# Side-chain swaps in a nanobody against a THUMP-like domain-containing protein

The target is a THUMP-like domain-containing protein from Actinomycetes.

Target sequence, possibly a single domain: MAQREARLPWARRFVVTEAMPFNVKRLRAALRDRGVGRLTVKKRGVSIEPDQLRRQLRLKGDASATCVLTRAGSTQVALLVSGP

Starting nanobody, numbered sequentially along the chain: QVQLVESGGGLVQAGGSLRLSCAVSGRTSSIFIVGWFRQAPGKEREFVAGILVDSGYTYVADSAKGRFTISRDNAKNSVYLQMDSLKPEDTALYYCAAIVGVRHSILYIPESYDYWGQGTQVTVSS

Backbone model:
């Protein structure tokens, strides 16, 4: 299995994968589809409370992910980053 | 509505550095993201680095991490790609591209980007 690590797509491809307008239901669905149970929340220029958001997300799963919360003009934005 | 012009490409020895520039004009206030892509002959375009223009948050592909840095200069409406420790496999036509408006976007695929520059050639000799 010498080539197996090079062929693990989630470990090699997912530094930053997607951006979306911030919405708790949308973010929850995206994270649950990926099996994410532990979320690191980073923020820049937004007043969203990370601990409150994690409670609202009610995540289940074995995977970890990072979400960056920021702004584009007046719109709040969530970025998903694969893996810690 | 948005125009992108790359510059700064050229020929450089392995281990060397180049700085690419992406001059942005038109309705620049609508730009969400500027990204850099590259395309070697016979290959598909691949994502290199991106920046959220309002917040300045940056992200880079694994192949570029630790070697390339993306930045912006809002006064000049420009985005830069600093490329260090260049290798022959970095040889490609480099494009900047823009996403207009905040929407659910997959950031590493070319189809997410609305506007494209003409590209600037980077050639790294061994």
């Amino acid at each position: 299995m010498a080539q197996r690590e090079a062929r693990l797509p989630w470990a090699r491809r997912f530094v930053v994968t997607e951006a979306m307008p911030f919405n708790v239901k949308r973010l929850r669905a995206a994270l649950r589809d990926r099996g994410v149970g532990r979320l690191t929340v980073k923020k820049r220029g937004v007043s969203i409370e990370p601990d409150q958001l994690r409670r609202q997300l009610r995540l289940k799963g074995d995977a970890s992910a990072t979400c960056v919360l920021t702004r584009a003009g007046s719109t709040q934005v969530a970025l998903l980053v694969s893996g810690p | 509505q948005v125009q992108l012009v790359e510059s700064g490409g050229g020929l450089v020895q392995a281990g060397g550095s180049l700085r690419l520039s992406c001059a942005v004009s038109g309705r620049t206030s609508s730009i969400f993201i500027v990204g850099w892509f590259r395309q070697a002959p016979g290959k598909e375009r691949e994502f290199v680095a991106g920046i959220l223009v309002d917040s300045g948050y940056t992200y880079v592909a694994d192949s570029a991490k630790g070697r390339f840095t993306i930045s912006r200069d809002n006064a000049k409406n420009s985005v830069y790609l600093q490329m260090d420790s260049l290798k022959p496999e970095d040889t490609a036509l480099y494009y900047c591209a823009a996403i207009v408006g905040v929407r659910h976007s997959i950031l590493y695929i070319p189809e997410s980007y609305d506007y494209w520059g003409q590209g600037t050639q980077v050639t790294v000799s061994s």

All structures here are predicted, and every effect on binding is a computational judgment of the modelled interface, not a measurement.

(1) The first mutant changes Ser105 to Phe in the binder's CDR3, where the serine forms a backbone-to-backbone hydrogen bond with target Ala19. Modelled in complex with the target, it appears to be a far weaker binder, so the starting design remains the template, meaning the best design so far. No reliable pose emerges. A plausible inference is that a phenyl ring cannot fit where the two backbones come so close.

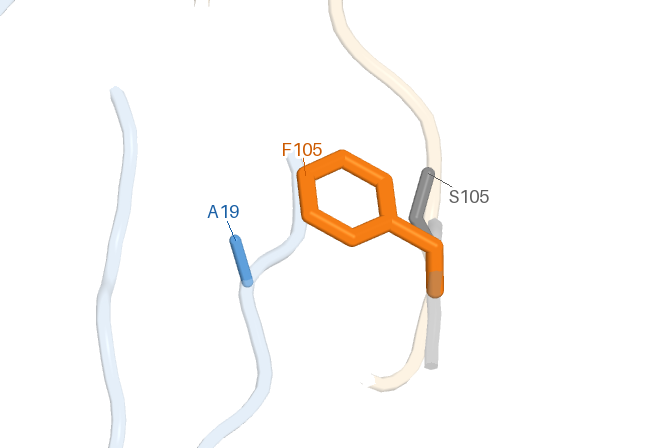
Ser105 to Phe beside target Ala19, with the old side chain in gray, the new one in orange and the target in blue. Each close-up shows one of several predicted models, with close polar atoms joined by dashes; the text counts only contacts that most of the models share.

(2) The next swap is Ser105 to Ala, at the same backbone contact with target Ala19. Owing to this change, the complex is predicted to strengthen, and the mutant becomes the template. The hydrogen bond persists, so the contacts alone do not explain the gain. The site may prefer a small side chain with no hydroxyl to desolvate.

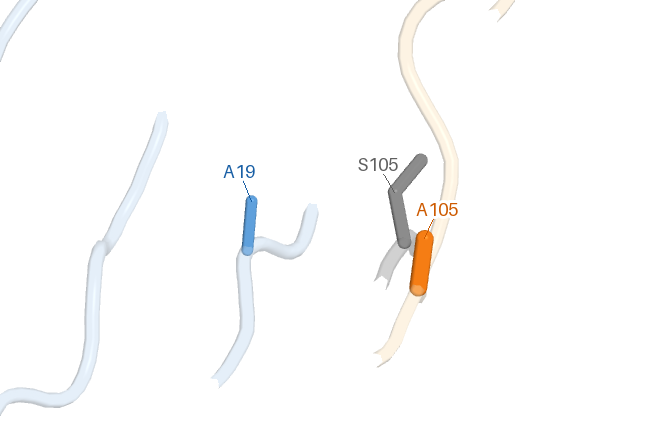
Ser105 to Ala, shown with target Ala19.

(3) Two CDR2 swaps come together, Ser55 to Asp and Tyr59 to Trp. In the template, Ser55 only grazes target Arg44, Thr70 and Arg71, while Tyr59 rests against target Val16. The double mutant is expected to bind more tightly than the template, and both swaps are carried forward. Asp55 lies against target Arg44, forming a salt bridge with it and a hydrogen bond with Thr70. Trp59 keeps the Val16 contact, although binder Leu52 loses its packing against target Leu79. Charge pairing and a larger ring could each help, but this mutant cannot separate them.

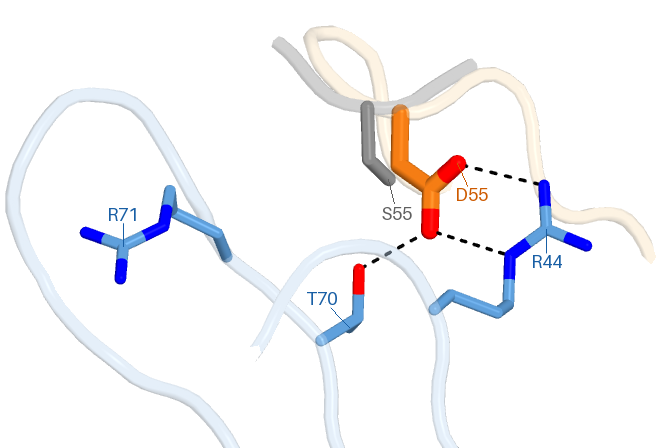
Ser55 to Asp, shown with target Arg44, Thr70 and Arg71.

(4) Tyr108 to Leu replaces a CDR3 ring that leans on target Thr17. The prediction for this mutant is that it binds about as well as the template, which is retained. Leucine also packs against Thr17, suggesting that this contact needs nonpolar bulk more than it needs an aromatic ring or a hydroxyl.

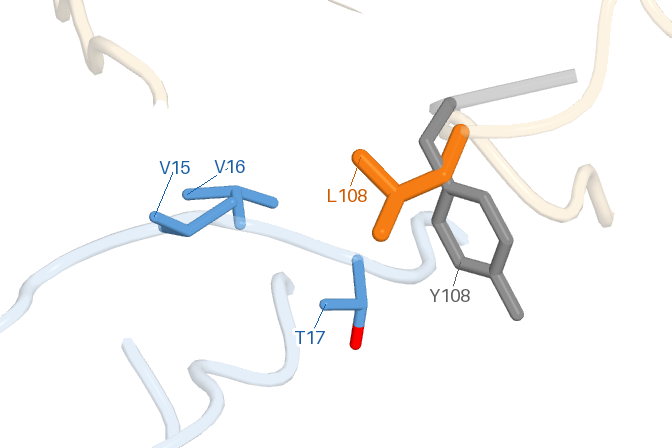
Tyr108 to Leu, shown with target Val15, Val16 and Thr17.

(5) Tyr57 to Met alters a CDR2 residue that contacts target Arg44, Val68 and Leu79. The computed verdict is a gain, and Met57 joins the template. Methionine keeps Val68 and Leu79 but gives up Arg44, while binder Trp59 gains packing against target Val15. A flexible, nonpolar chain probably fits this hydrophobic patch better and may let the nearby tryptophan settle.

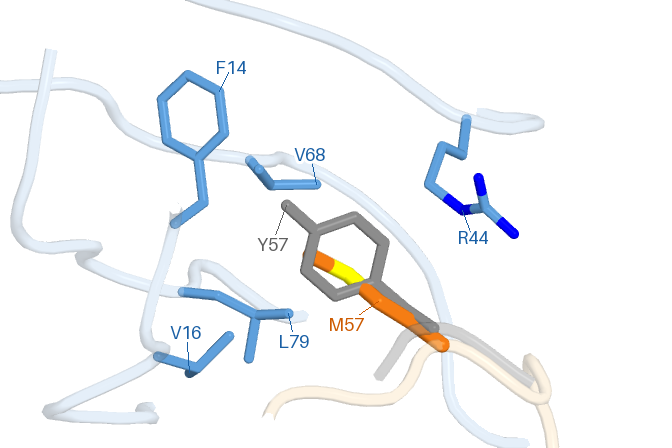
Tyr57 to Met, shown with target Phe14, Val16, Arg44, Val68 and Leu79.

(6) Arg103 to Pro changes a CDR3 residue that only brushes target Ala19, Met20 and Pro21. In the modelled complex, the mutant seems essentially no different as a binder, and the template stands. Proline makes the same marginal contacts, and binder Val102 loses its packing against target Val77. The arginine side chain apparently supplies little direct contact that needs replacing.

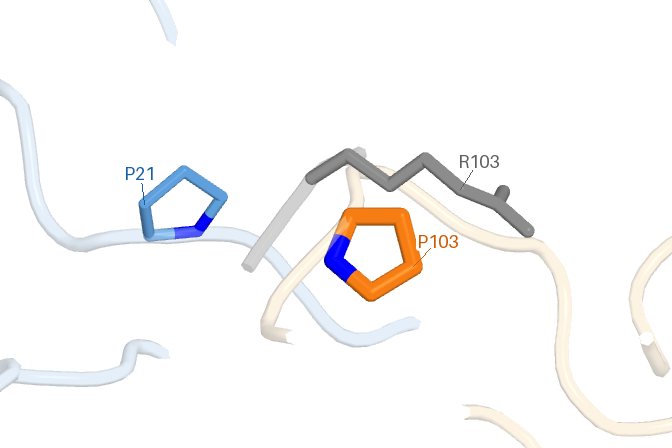
Arg103 to Pro, shown with target Pro21.

(7) This mutant combines Arg103 to Pro with Tyr108 to Leu, replacing the arginine that skims target Ala19 to Pro21 and the tyrosine on target Thr17. With both swaps, the complex is predicted to hold about as before, and neither is adopted. The contacts repeat those of the single mutants: Pro103 stays peripheral, Leu108 meets Thr17, and binder Val102 loses target Val77. The two tolerated changes show no sign of cooperating.

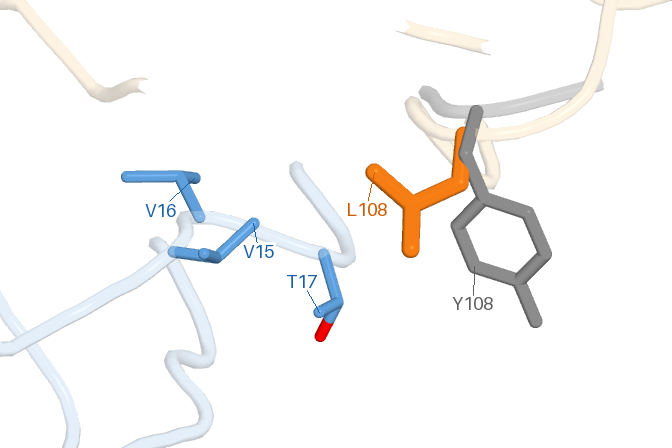
The Tyr108 to Leu swap of the double mutant, shown with target Val15, Val16 and Thr17.

(8) Tyr108 to Asn puts a short amide in place of the ring on target Thr17. This binder is expected to hold the target less tightly than the template does, and it is set aside. Asparagine hardly reaches Thr17. Since leucine is tolerated here, the likely cost is lost nonpolar packing.

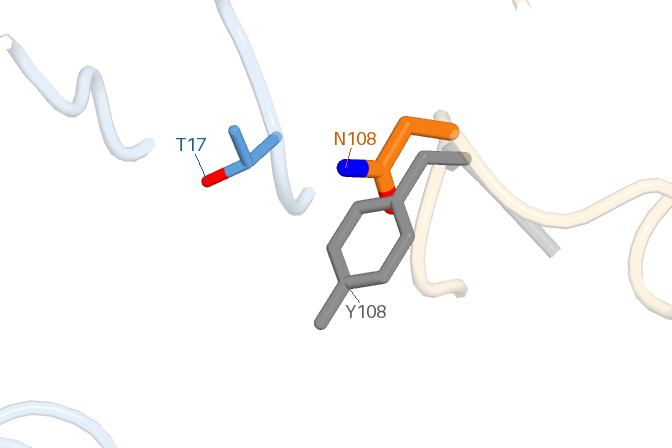
Tyr108 to Asn, shown with target Thr17.

(9) Asp55 to Glu is paired with Leu107 to Phe. Asp55 holds target Arg44 and Thr70, while Leu107 in CDR3 lies along target Val16 to Ala19 and shares a backbone hydrogen bond with Thr17. The predicted result is far poorer binding, and the template is kept. Glu55 loses the salt bridge and hydrogen bond, merely grazing target Thr70 and Arg71. Phe107 still covers Val16 to Glu18 but loses Ala19 and the backbone bond. Binder Trp59 also loses its packing against target Val15 and a hydrogen bond to the Val16 backbone. Both replacements may be too large for closely fitted sites, though their shares of the loss are unknown.

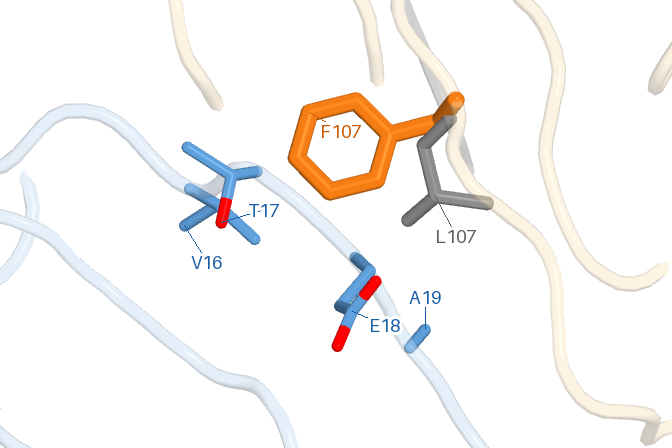
Leu107 to Phe, shown with target Val16, Thr17, Glu18 and Ala19.

(10) Tyr108 to Asp brings a carboxylate to the position that packs against target Thr17. The computed verdict is a loss, so tyrosine stays. Like asparagine, aspartate makes only faint contact with Thr17. The shared outcome points to short, polar side chains as the problem, with no need to invoke charge.

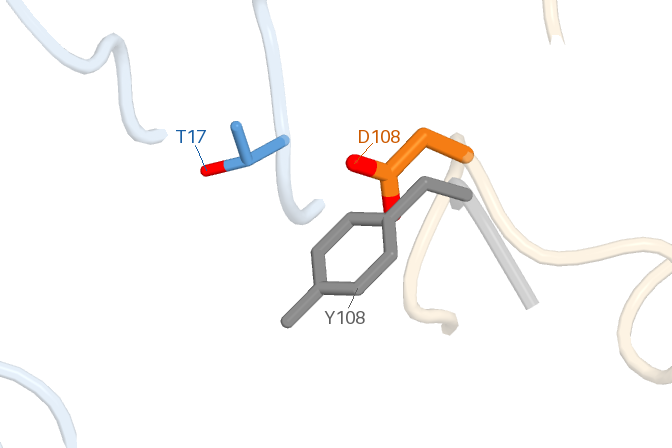
Tyr108 to Asp, shown with target Thr17.

(11) Arg103 to Glu reverses the charge of the residue lightly touching target Ala19, Met20 and Pro21. Modelled with the target, the mutant appears to be a weaker binder and is not retained. Its contacts are just as slight as before and do not explain the result. Because proline is tolerated, the added negative charge is a likelier cause than the missing arginine.

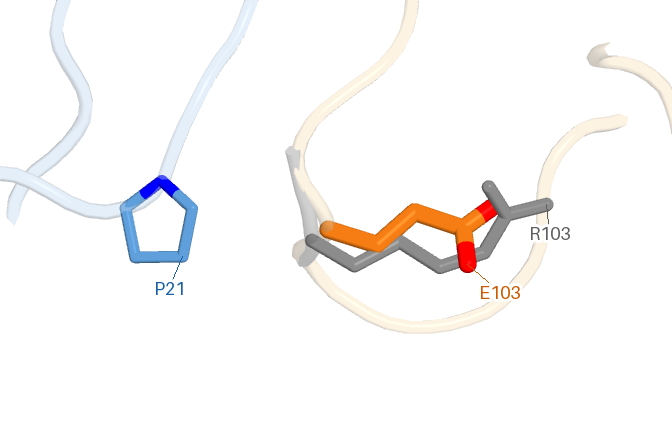
Arg103 to Glu, shown with target Pro21.

(12) Trp59 to Tyr restores the starting residue where tryptophan packs against target Val15 and Val16 and hydrogen-bonds to the Val16 backbone. Owing to this reversion, the predicted complex weakens greatly, and Trp59 stays. Tyrosine keeps only the packing against Val16. This swap isolates the value of tryptophan in the current template, probably because the indole both spans the two valines and offers its NH to the backbone.

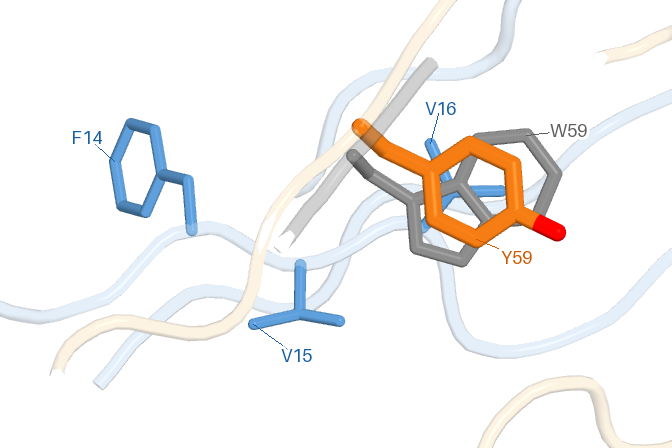
Trp59 to Tyr, shown with target Phe14, Val15 and Val16.

(13) His104 to Asp replaces a CDR3 residue that hydrogen-bonds to target Glu18 and Arg26 and packs against both, as well as Met20. The mutant is expected to bind less tightly than the template and is dropped. Asp104 retains only Arg26, now through a salt bridge. Binder Leu52 regains target Leu79, but binder Trp59 and Ile106 lose their packing against target Val15 and Glu18, respectively. Histidine seems suited to bridging oppositely charged neighbors, whereas aspartate attracts one and may repel the other.

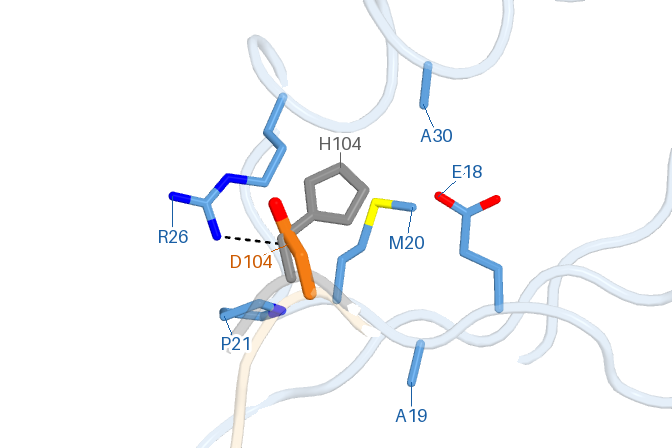
His104 to Asp, shown with target Glu18, Ala19, Met20, Pro21, Arg26 and Ala30.

(14) Asp55 to Arg and Leu107 to Asp together replace the partner of target Arg44 and Thr70 and the leucine lying along target Val16 to Ala19. Here the prediction is much worse binding, and the template is unchanged. The binder cannot be placed with confidence, so its new contacts are unknown. Arg55 may repel target Arg44, and Asp107 may sacrifice packing while bringing like charge near target Glu18, but neither effect is isolated.

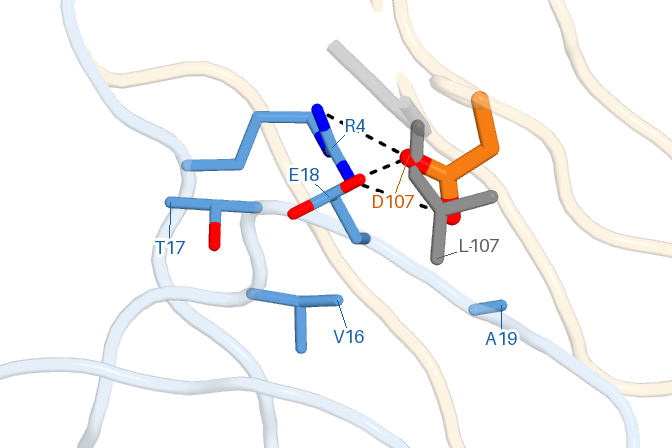
Leu107 to Asp, shown with target Arg4, Val16, Thr17, Glu18 and Ala19.

(15) Leu52 to Val shortens a CDR2 side chain in glancing contact with target Thr70 and Leu79. The computed verdict is a loss, and leucine is kept. Valine retains only a faint contact with Leu79. So small a change hardly explains the outcome, although leucine may fill space or support the loop in a way that β-branched valine cannot.

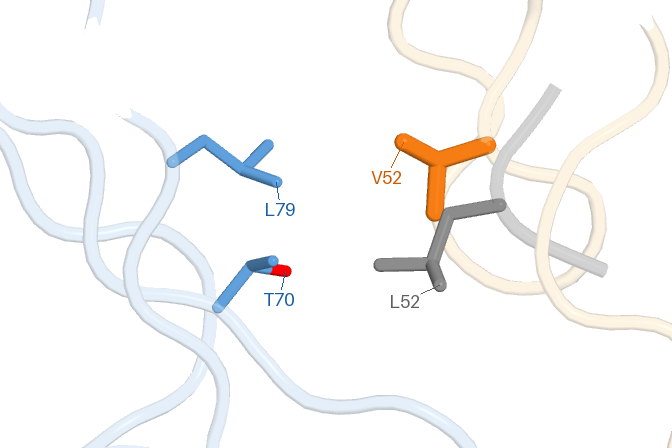
Leu52 to Val, shown with target Thr70 and Leu79.

(16) Phe32 to Met removes a CDR1 ring seated against target Ala19, Ala72 and Val77. In the modelled complex, this mutant seems a weaker binder, and Phe32 remains. Methionine only brushes Ala19, suggesting that this patch of small hydrophobic residues is better covered by a broad, rigid ring.

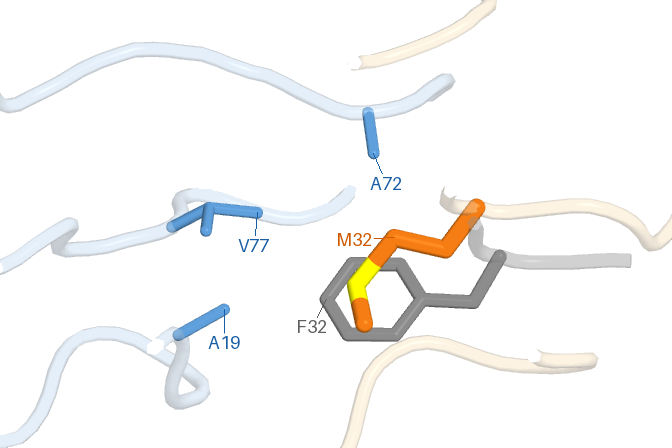
Phe32 to Met, shown with target Ala19, Ala72 and Val77.

The best design overall is the fifth mutant, which carries Ser55 to Asp, Tyr57 to Met, Tyr59 to Trp and Ser105 to Ala. It is predicted to bind far better than the starting nanobody, and its interface is modelled with confidence.

Final sequence: QVQLVESGGGLVQAGGSLRLSCAVSGRTSSIFIVGWFRQAPGKEREFVAGILVDDGMTWVADSAKGRFTISRDNAKNSVYLQMDSLKPEDTALYYCAAIVGVRHAILYIPESYDYWGQGTQVTVSS

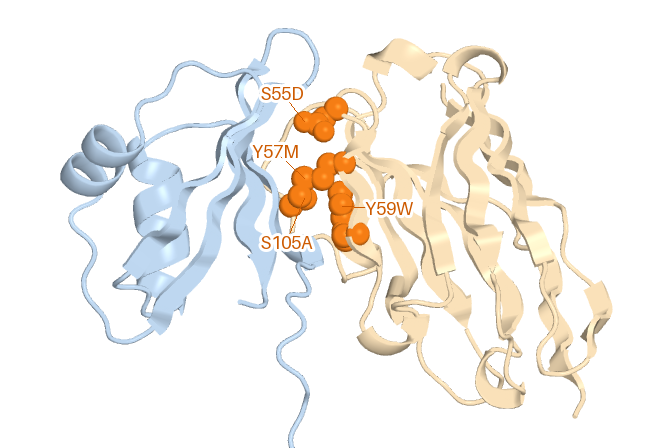
The whole final complex, with the target in pale blue, the binder in pale orange and the side chains that differ from the start as orange spheres.

The predictions favor a binder whose CDR3 pairs with the target strand at Thr17 and Ala19, through the backbones of binder Leu107 and Ala105. Position 105 does best with a small, nonpolar side chain, and position 108 needs the packing that tyrosine or leucine provides. Histidine at 104 links target Glu18, Met20 and Arg26.

In the other loops, the models favor Trp59 over target Val15 and Val16, Met57 on target Val68 and Leu79, Phe32 on target Ala19, Ala72 and Val77, and leucine over valine at 52. Binder Asp55 complements target Arg44 and Thr70, although it, like Leu107, is never varied alone.

The changes predicted to hurt are a bulky ring at 105, short polar residues at 108, an acidic residue at 103 or 104, and smaller side chains at 32, 52 or 59. Enlarging 55 and 107 together, or altering both of their charges, is also strongly disfavored.